# Redesigning an antibody Fv against a Thalassolituus glutaredoxin family protein

The antibody covers a patch around the Cys-Pro-Tyr-Cys motif of a glutaredoxin family protein from Thalassolituus. Here a loop bearing an aspartate and a tryptophan leads into a helix, with charged side chains on either flank.

Target sequence: MQRILILLIAAGAAYYVLNPSSSGTTPSAASGRVYIEPGAYRNVQVELYATDWCPYCKQARAFMDKEGISYIEYNVEQDVAALQRQKALLGEKYNPSKANVPFFVANGHTKKGYSEARFIKFLQIAAAAPK

Starting Fv: VH: EVHLVESGGALVKPGGSLKLSCAASGFTFSDYFMSWVRQTPDKRLEWVATITDYRGSTYYPDSVKGQFTISRDNAKNTLYLQMSSLKSEDTAMYYCSIMDFGKGMYWGQGTSVTVSS VL: DVLMTQTPLSLPVSLGDQASISCKSSQSVDYGDGSSLFEWYLQKPGQSPKLLVYKVSNRASGVPDRFSGSGSGTDFTLKISRVEAEDLGTYYCFQWYRGRLAFGGGTKLEIK

All structures and outcomes reflect a computer model's view of the interface, not laboratory measurements. Binder residues are marked HC (heavy chain) or LC (light chain) and numbered sequentially along each chain; unmarked residues belong to the target. Each mutant is built on and compared with the baseline, the best design so far.

## HC S57N + F101L and LC Y31S + L37V

HC Ser57 in CDR-H2 hydrogen-bonds to Asp52. HC Phe101 in CDR-H3 and LC Leu37 in CDR-L1 rest on Pro55, while LC Tyr31 spans Trp53, Pro55, Tyr56 and Ala99.

Carrying these changes, the modelled complex appears far less stable than the baseline. No reliable pose emerges. Shrinking three side chains around Pro55 may strip away too much packing, although no single change can be blamed.

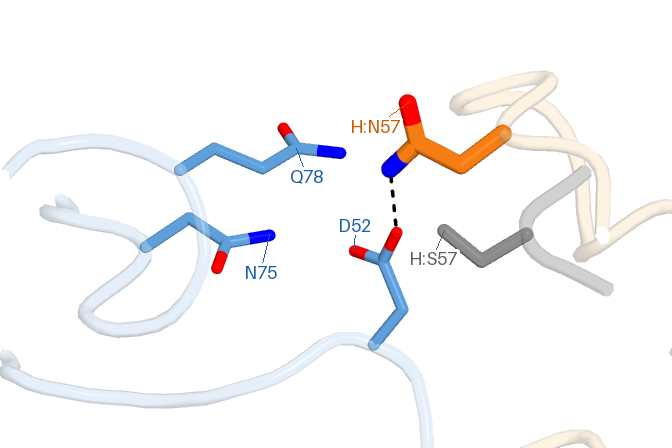
HC S57N is shown near Asp52, Asn75 and Gln78, with the old side chain gray, the new one orange and target residues blue. Each close-up shows one of several predicted models, with close polar atoms joined by dashes; the discussion ignores those that don't recur across predictions.

## HC T52V + S57F + F101R

HC Thr52 and HC Ser57 both lie against Asp52, and HC Phe101 covers Pro55.

This mutant is predicted to be much less able to bind, and its placement is uncertain. Plausibly, removing two hydroxyls leaves the carboxylate poorly partnered, while arginine brings charge to a nonpolar ring.

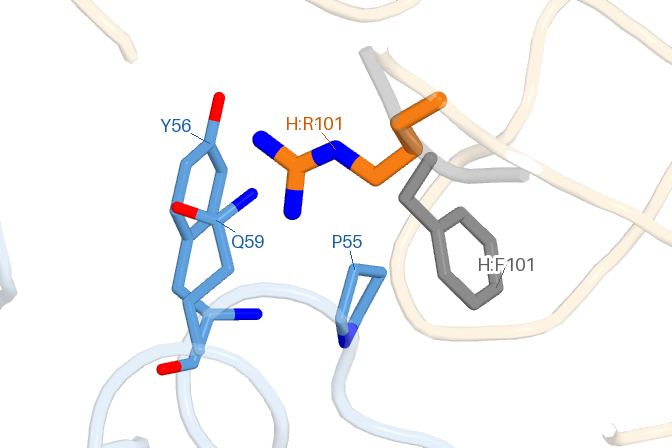
HC F101R, laid onto the baseline pose, is shown with Pro55, Tyr56 and Gln59.

## HC Y59L

HC Tyr59 in CDR-H2 packs against Trp53 and hydrogen-bonds to Glu77.

The predicted affinity is compromised, and no dependable pose is found. Leucine has neither a flat ring for the tryptophan nor a hydroxyl for the glutamate, so either loss could matter.

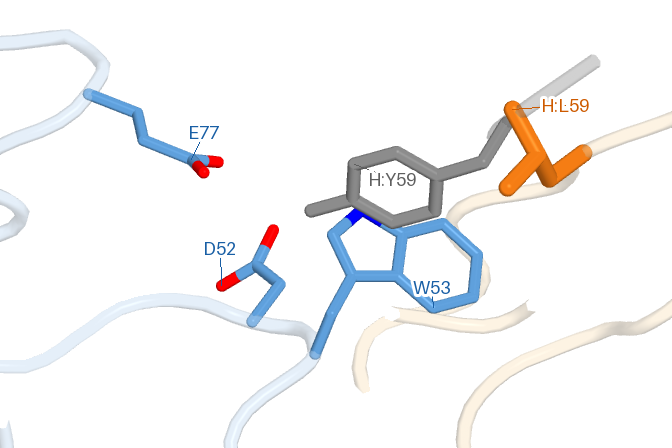
HC Y59L is shown with Asp52, Trp53 and Glu77.

## HC F33Y

HC Phe33 in CDR-H1 leans on Trp53.

The mutant's computed affinity probably stays level with the baseline. Tyrosine keeps that contact, reaches Lys58 and hydrogen-bonds to the Asp52 backbone. The new bond may only repay the cost of taking a hydroxyl out of water. The change is not kept.

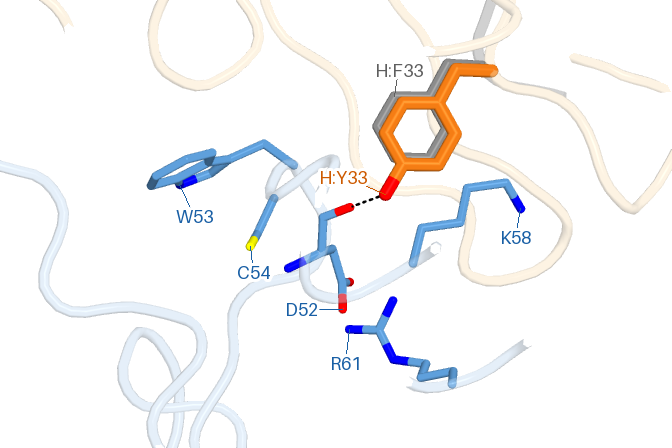
HC F33Y is shown with Asp52, Trp53 and Lys58.

## LC G32Y + S35G + L37F

In CDR-L1, LC Gly32 grazes Gly113 and Tyr114, LC Ser35 hydrogen-bonds to Tyr56, and LC Leu37 touches Pro55.

With these changes, the modelled complex appears more stable, and it becomes the baseline. LC Tyr32 packs against Lys112, LC Phe37 covers Pro55 and Tyr56, and LC Gly35 makes no lasting contact. HC Arg55 gains a salt bridge to Asp52, while LC Asp33 loses its bond to the Ser115 backbone. Added packing may help, but the contributions cannot be separated here.

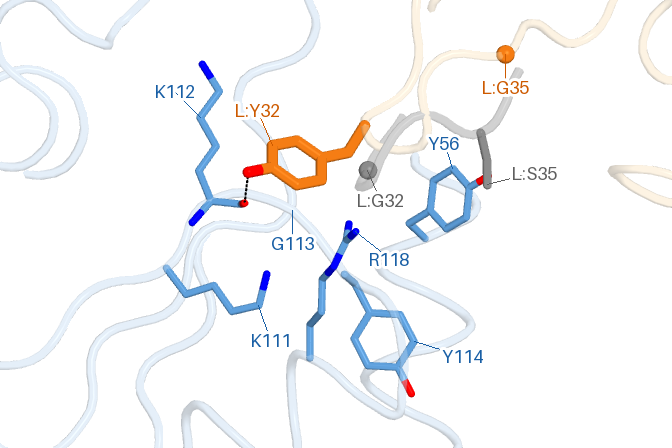
LC G32Y + S35G is shown with Tyr56, Lys112, Gly113 and Tyr114.

## LC D30F + F37Y + R98K

LC Asp30 brushes Lys98, and LC Phe37 covers Pro55 and Tyr56. LC Arg98 in CDR-L3 lies on Trp53 and hydrogen-bonds to the backbones of Pro96 and Lys98.

The predictions leave this mutant far less able to bind, with no convincing pose. Lysine preserves charge but lacks arginine's flat, multiply hydrogen-bonding guanidinium group. That is one possible cause among three changes.

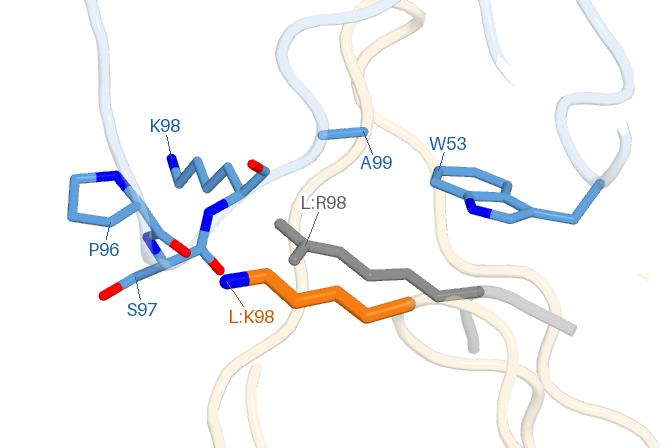
LC R98K, laid onto the baseline pose, is shown with Trp53, Pro96 and Lys98.

## HC F33V + S57D and LC D33L + R98L

HC Phe33 and LC Arg98 both contact Trp53, and HC Ser57 bonds to Asp52. LC Asp33 has no stable partner in this baseline.

Predicted affinity is severely compromised, and the pose is unresolved. Likely liabilities include reduced coverage of Trp53, lost backbone hydrogen bonds and a new negative charge beside Asp52.

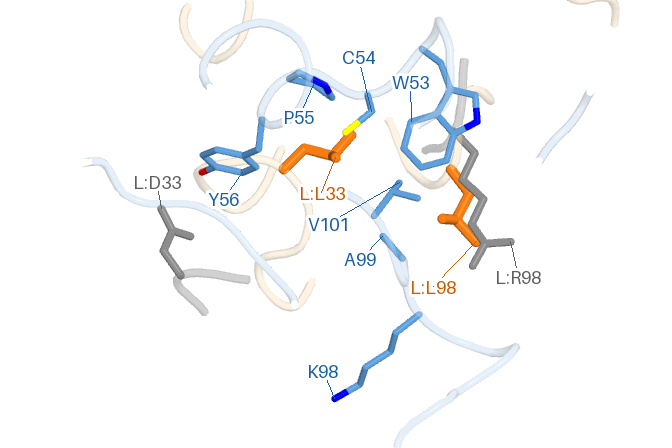
LC D33L + R98L, laid onto the baseline pose, is shown with Trp53, Tyr56, Lys98 and Ala99.

## HC Y59L and LC Y32K + D33W + F37E

HC Tyr59 links Trp53 and Glu77, LC Tyr32 rests on Lys112, and LC Phe37 covers Pro55 and Tyr56. LC Asp33 is unengaged.

Computed affinity probably sinks far below the baseline, with no trustworthy pose. HC Y59L is already unfavorable alone. A lysine near Lys112 and a glutamate against nonpolar rings may add to the penalty.

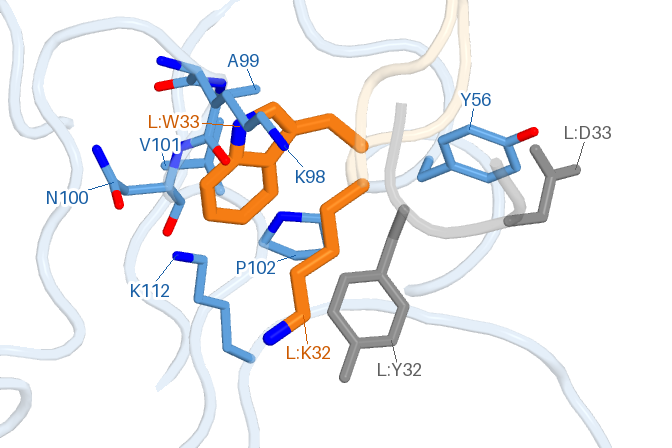
LC D33W + Y32K, laid onto the baseline pose, is shown with Tyr56, Ala99 and Lys112.

## LC D30N + Y31I + F37M + R98H

LC Asp30 skims Lys98, LC Tyr31 touches Tyr56, and LC Phe37 covers Pro55 and Tyr56. LC Arg98 holds Trp53 and the Pro96 and Lys98 backbones.

Carrying these changes, the modelled complex appears much less stable. The pose shifts, LC Met37 loses steady contact, and the other three new residues only graze the target. HC Thr52 gains contact with Trp53, apparently too little to offset the loosened light chain.

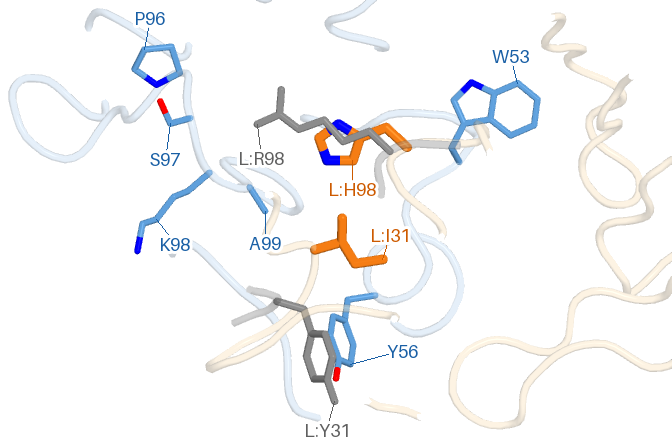
LC R98H + Y31I is shown with Trp53, Tyr56, Pro96 and Lys98.

## LC F37L

LC Phe37 sits on Pro55 and Tyr56; this change restores the original leucine.

The mutant is predicted to be better able to bind and becomes the baseline. Leucine keeps both contacts. LC Tyr31 now reaches Pro55, LC Tyr32 bonds to the Ala99 backbone, and LC Asp33 packs against Arg118. The smaller side chain may let CDR-L1 settle more closely, suggesting that the earlier gain came from LC G32Y, LC S35G or both.

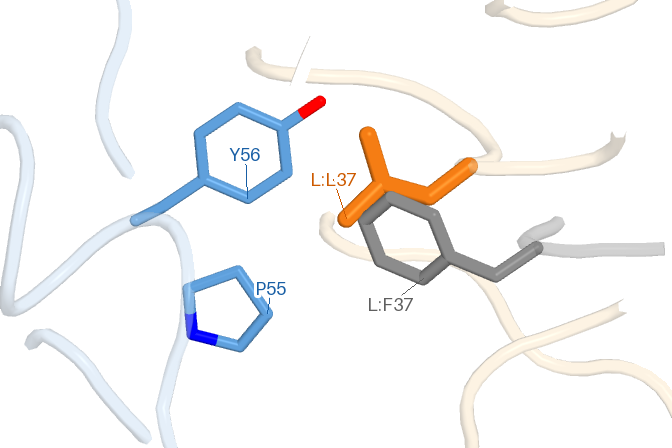
LC F37L is shown with Pro55 and Tyr56.

## LC D33F

LC Asp33 now forms salt bridges with Lys111 and Arg118 and packs along Gly113 to Ser115.

Predicted affinity is compromised. Phenylalanine touches Gly113 and Arg118 but cannot pair with their basic surroundings. LC Tyr32 and LC Gly34 also lose hydrogen bonds to the Ala99 and Tyr114 backbones. In this pose, the acidic side chain seems to anchor the loop.

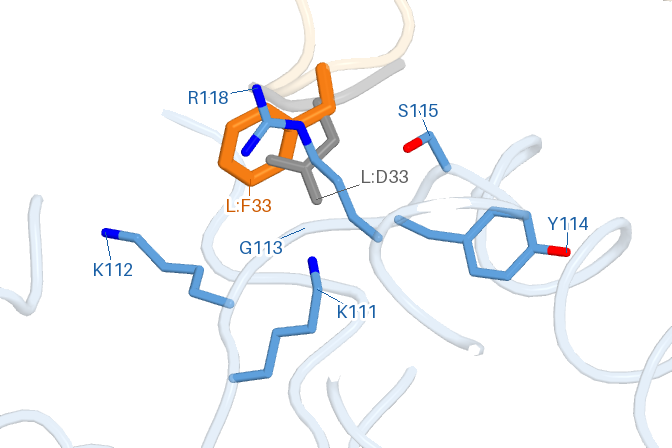
LC D33F is shown with Lys111, Gly113 and Arg118.

## HC F33M + S57T and LC Y31L + G35S

HC Phe33 contacts Trp53 and Lys58, and HC Ser57 bonds to Asp52. LC Tyr31 covers Pro55, Tyr56 and Ala99, while LC Gly35 grazes Tyr56.

Computed affinity probably rises above the baseline, and all four changes are kept. The pose shifts. HC Met33 retains Trp53, HC Thr57 retains the Asp52 bond, LC Leu31 touches Tyr56, and LC Ser35 has no steady partner.

HC Tyr54 now packs against Asp52 and Arg61 and hydrogen-bonds to Glu73. HC Arg55 gives up its Glu73 salt bridge but moves clear of the like-charged Arg61. This exchange may explain the gain, though no individual change earns the credit.

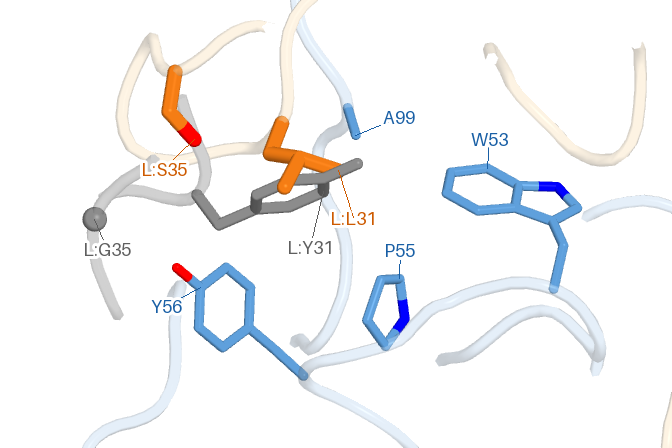
LC Y31L + G35S is shown with Trp53, Pro55, Tyr56 and Ala99.

## LC L31D + Y32G + G99N

LC Leu31 touches Tyr56. LC Tyr32 packs against Tyr56 and Gly113 and bonds to the Tyr114 backbone. LC Gly99 in CDR-L3 barely reaches Trp53.

With these changes, the modelled complex appears more stable and becomes the baseline. The pose shifts again, leaving LC Asp31 and LC Gly32 only brushing Tyr56. LC Asn99 packs against Trp53 and hydrogen-bonds to Glu77.

LC Asp30 trades a backbone bond with Ala99 for a salt bridge to Lys98, and LC Asp33 bonds to the Ala99 backbone. HC Arg55 recovers Glu73 but loses its Asp52 salt bridge and Gln78 hydrogen bond. Together, the new contacts seem to outweigh the losses.

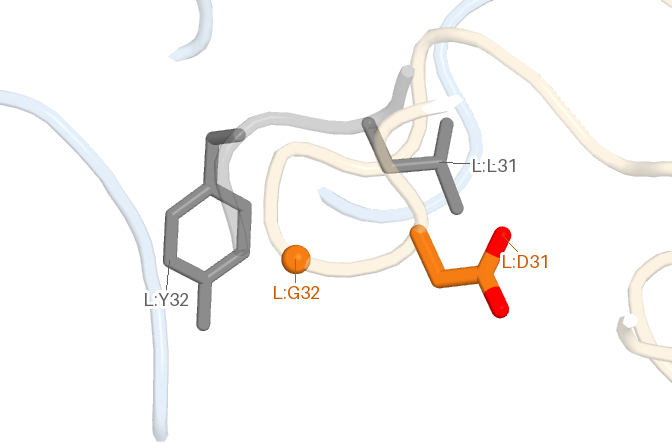
LC Y32G + L31D is shown with the previous binder laid onto the new pose and no target residue close enough to draw.

## HC D53Q

HC Asp53 in CDR-H2 forms a salt bridge with Lys58 on the target helix.

The mutant is predicted to be far less able to bind. Glutamine still touches Lys58 but cannot balance its charge. HC Tyr54 also loses Asp52, and HC Arg55 loses its Glu73 salt bridge, suggesting that the aspartate helps position the whole loop.

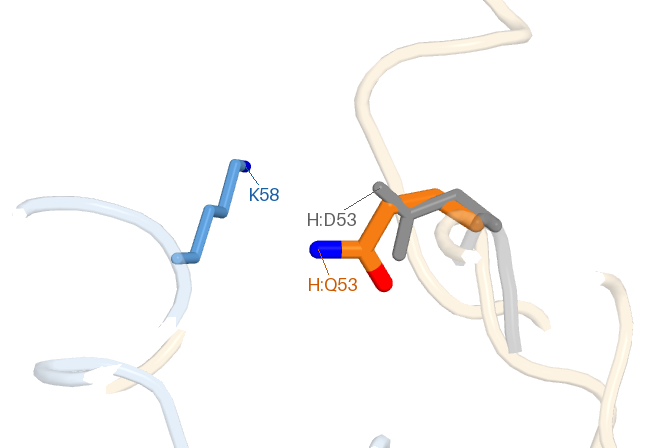
HC D53Q is shown with Lys58.

## HC Y54N

HC Tyr54 packs against Asp52, Arg61 and Glu73 and hydrogen-bonds to the last.

Predicted affinity is compromised. Asparagine, probably too short to span this site, makes no lasting contact. HC Arg55 gains a salt bridge to Asp52 but again lies against Arg61, where repulsion may add to the cost.

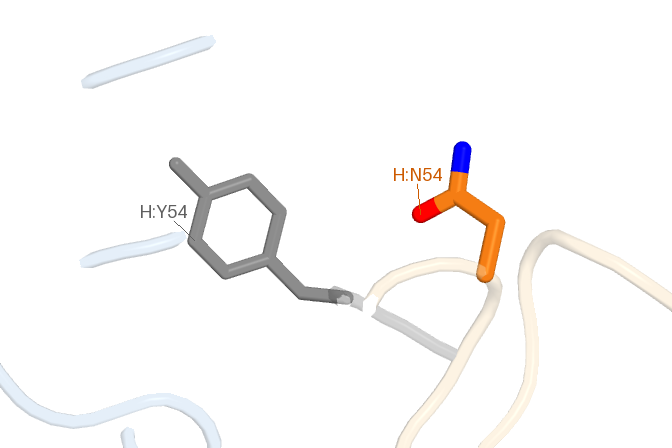
HC Y54N is shown with the baseline laid onto the new pose and no target residue close enough to draw.

## What this target wants from a binder

The best design is the mutant obtained with LC L31D + Y32G + G99N. It has a confidently modelled interface and is predicted to bind far better than the starting Fv. After reversions, its net changes are HC F33M + S57T and LC Y31D + G99N.

Final Fv: VH: EVHLVESGGALVKPGGSLKLSCAASGFTFSDYMMSWVRQTPDKRLEWVATITDYRGTTYYPDSVKGQFTISRDNAKNTLYLQMSSLKSEDTAMYYCSIMDFGKGMYWGQGTSVTVSS VL: DVLMTQTPLSLPVSLGDQASISCKSSQSVDDGDGSSLFEWYLQKPGQSPKLLVYKVSNRASGVPDRFSGSGSGTDFTLKISRVEAEDLGTYYCFQWYRNRLAFGGGTKLEIK

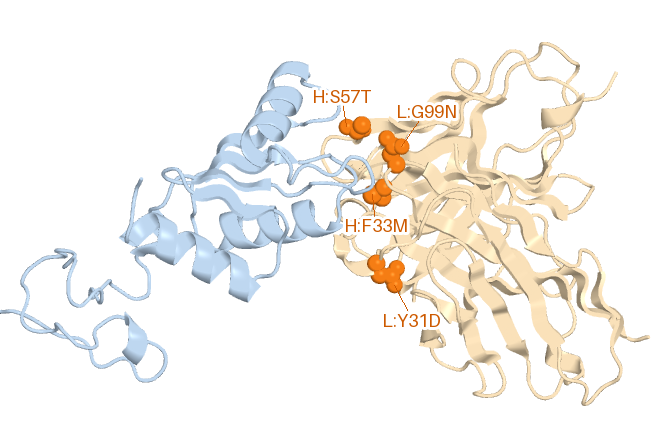
The final complex is shown with the target pale blue, the binder pale orange and side chains that differ from the start as orange spheres.

Single changes give the firmest guidance. The predictions favor a negative charge at HC 53 for Lys58, tyrosine at HC 54 for Arg61 and Glu73, and tyrosine at HC 59 for Trp53 and Glu77. They also prefer leucine to phenylalanine at LC 37, and aspartate to phenylalanine at LC 33, although both comparisons come from earlier poses.

Combined changes suggest, less securely, enclosing Trp53 with a sizeable hydrophobic residue at HC 33, arginine at LC 98 and asparagine at LC 99. They point to a small hydroxyl-bearing residue at HC 57 for Asp52 and phenylalanine at HC 101 for Pro55 and Tyr56. The models disfavor neutralizing the partner of Lys58 or shortening the two CDR-H2 tyrosines, and they hint against placing like charges together or charged groups against Pro55.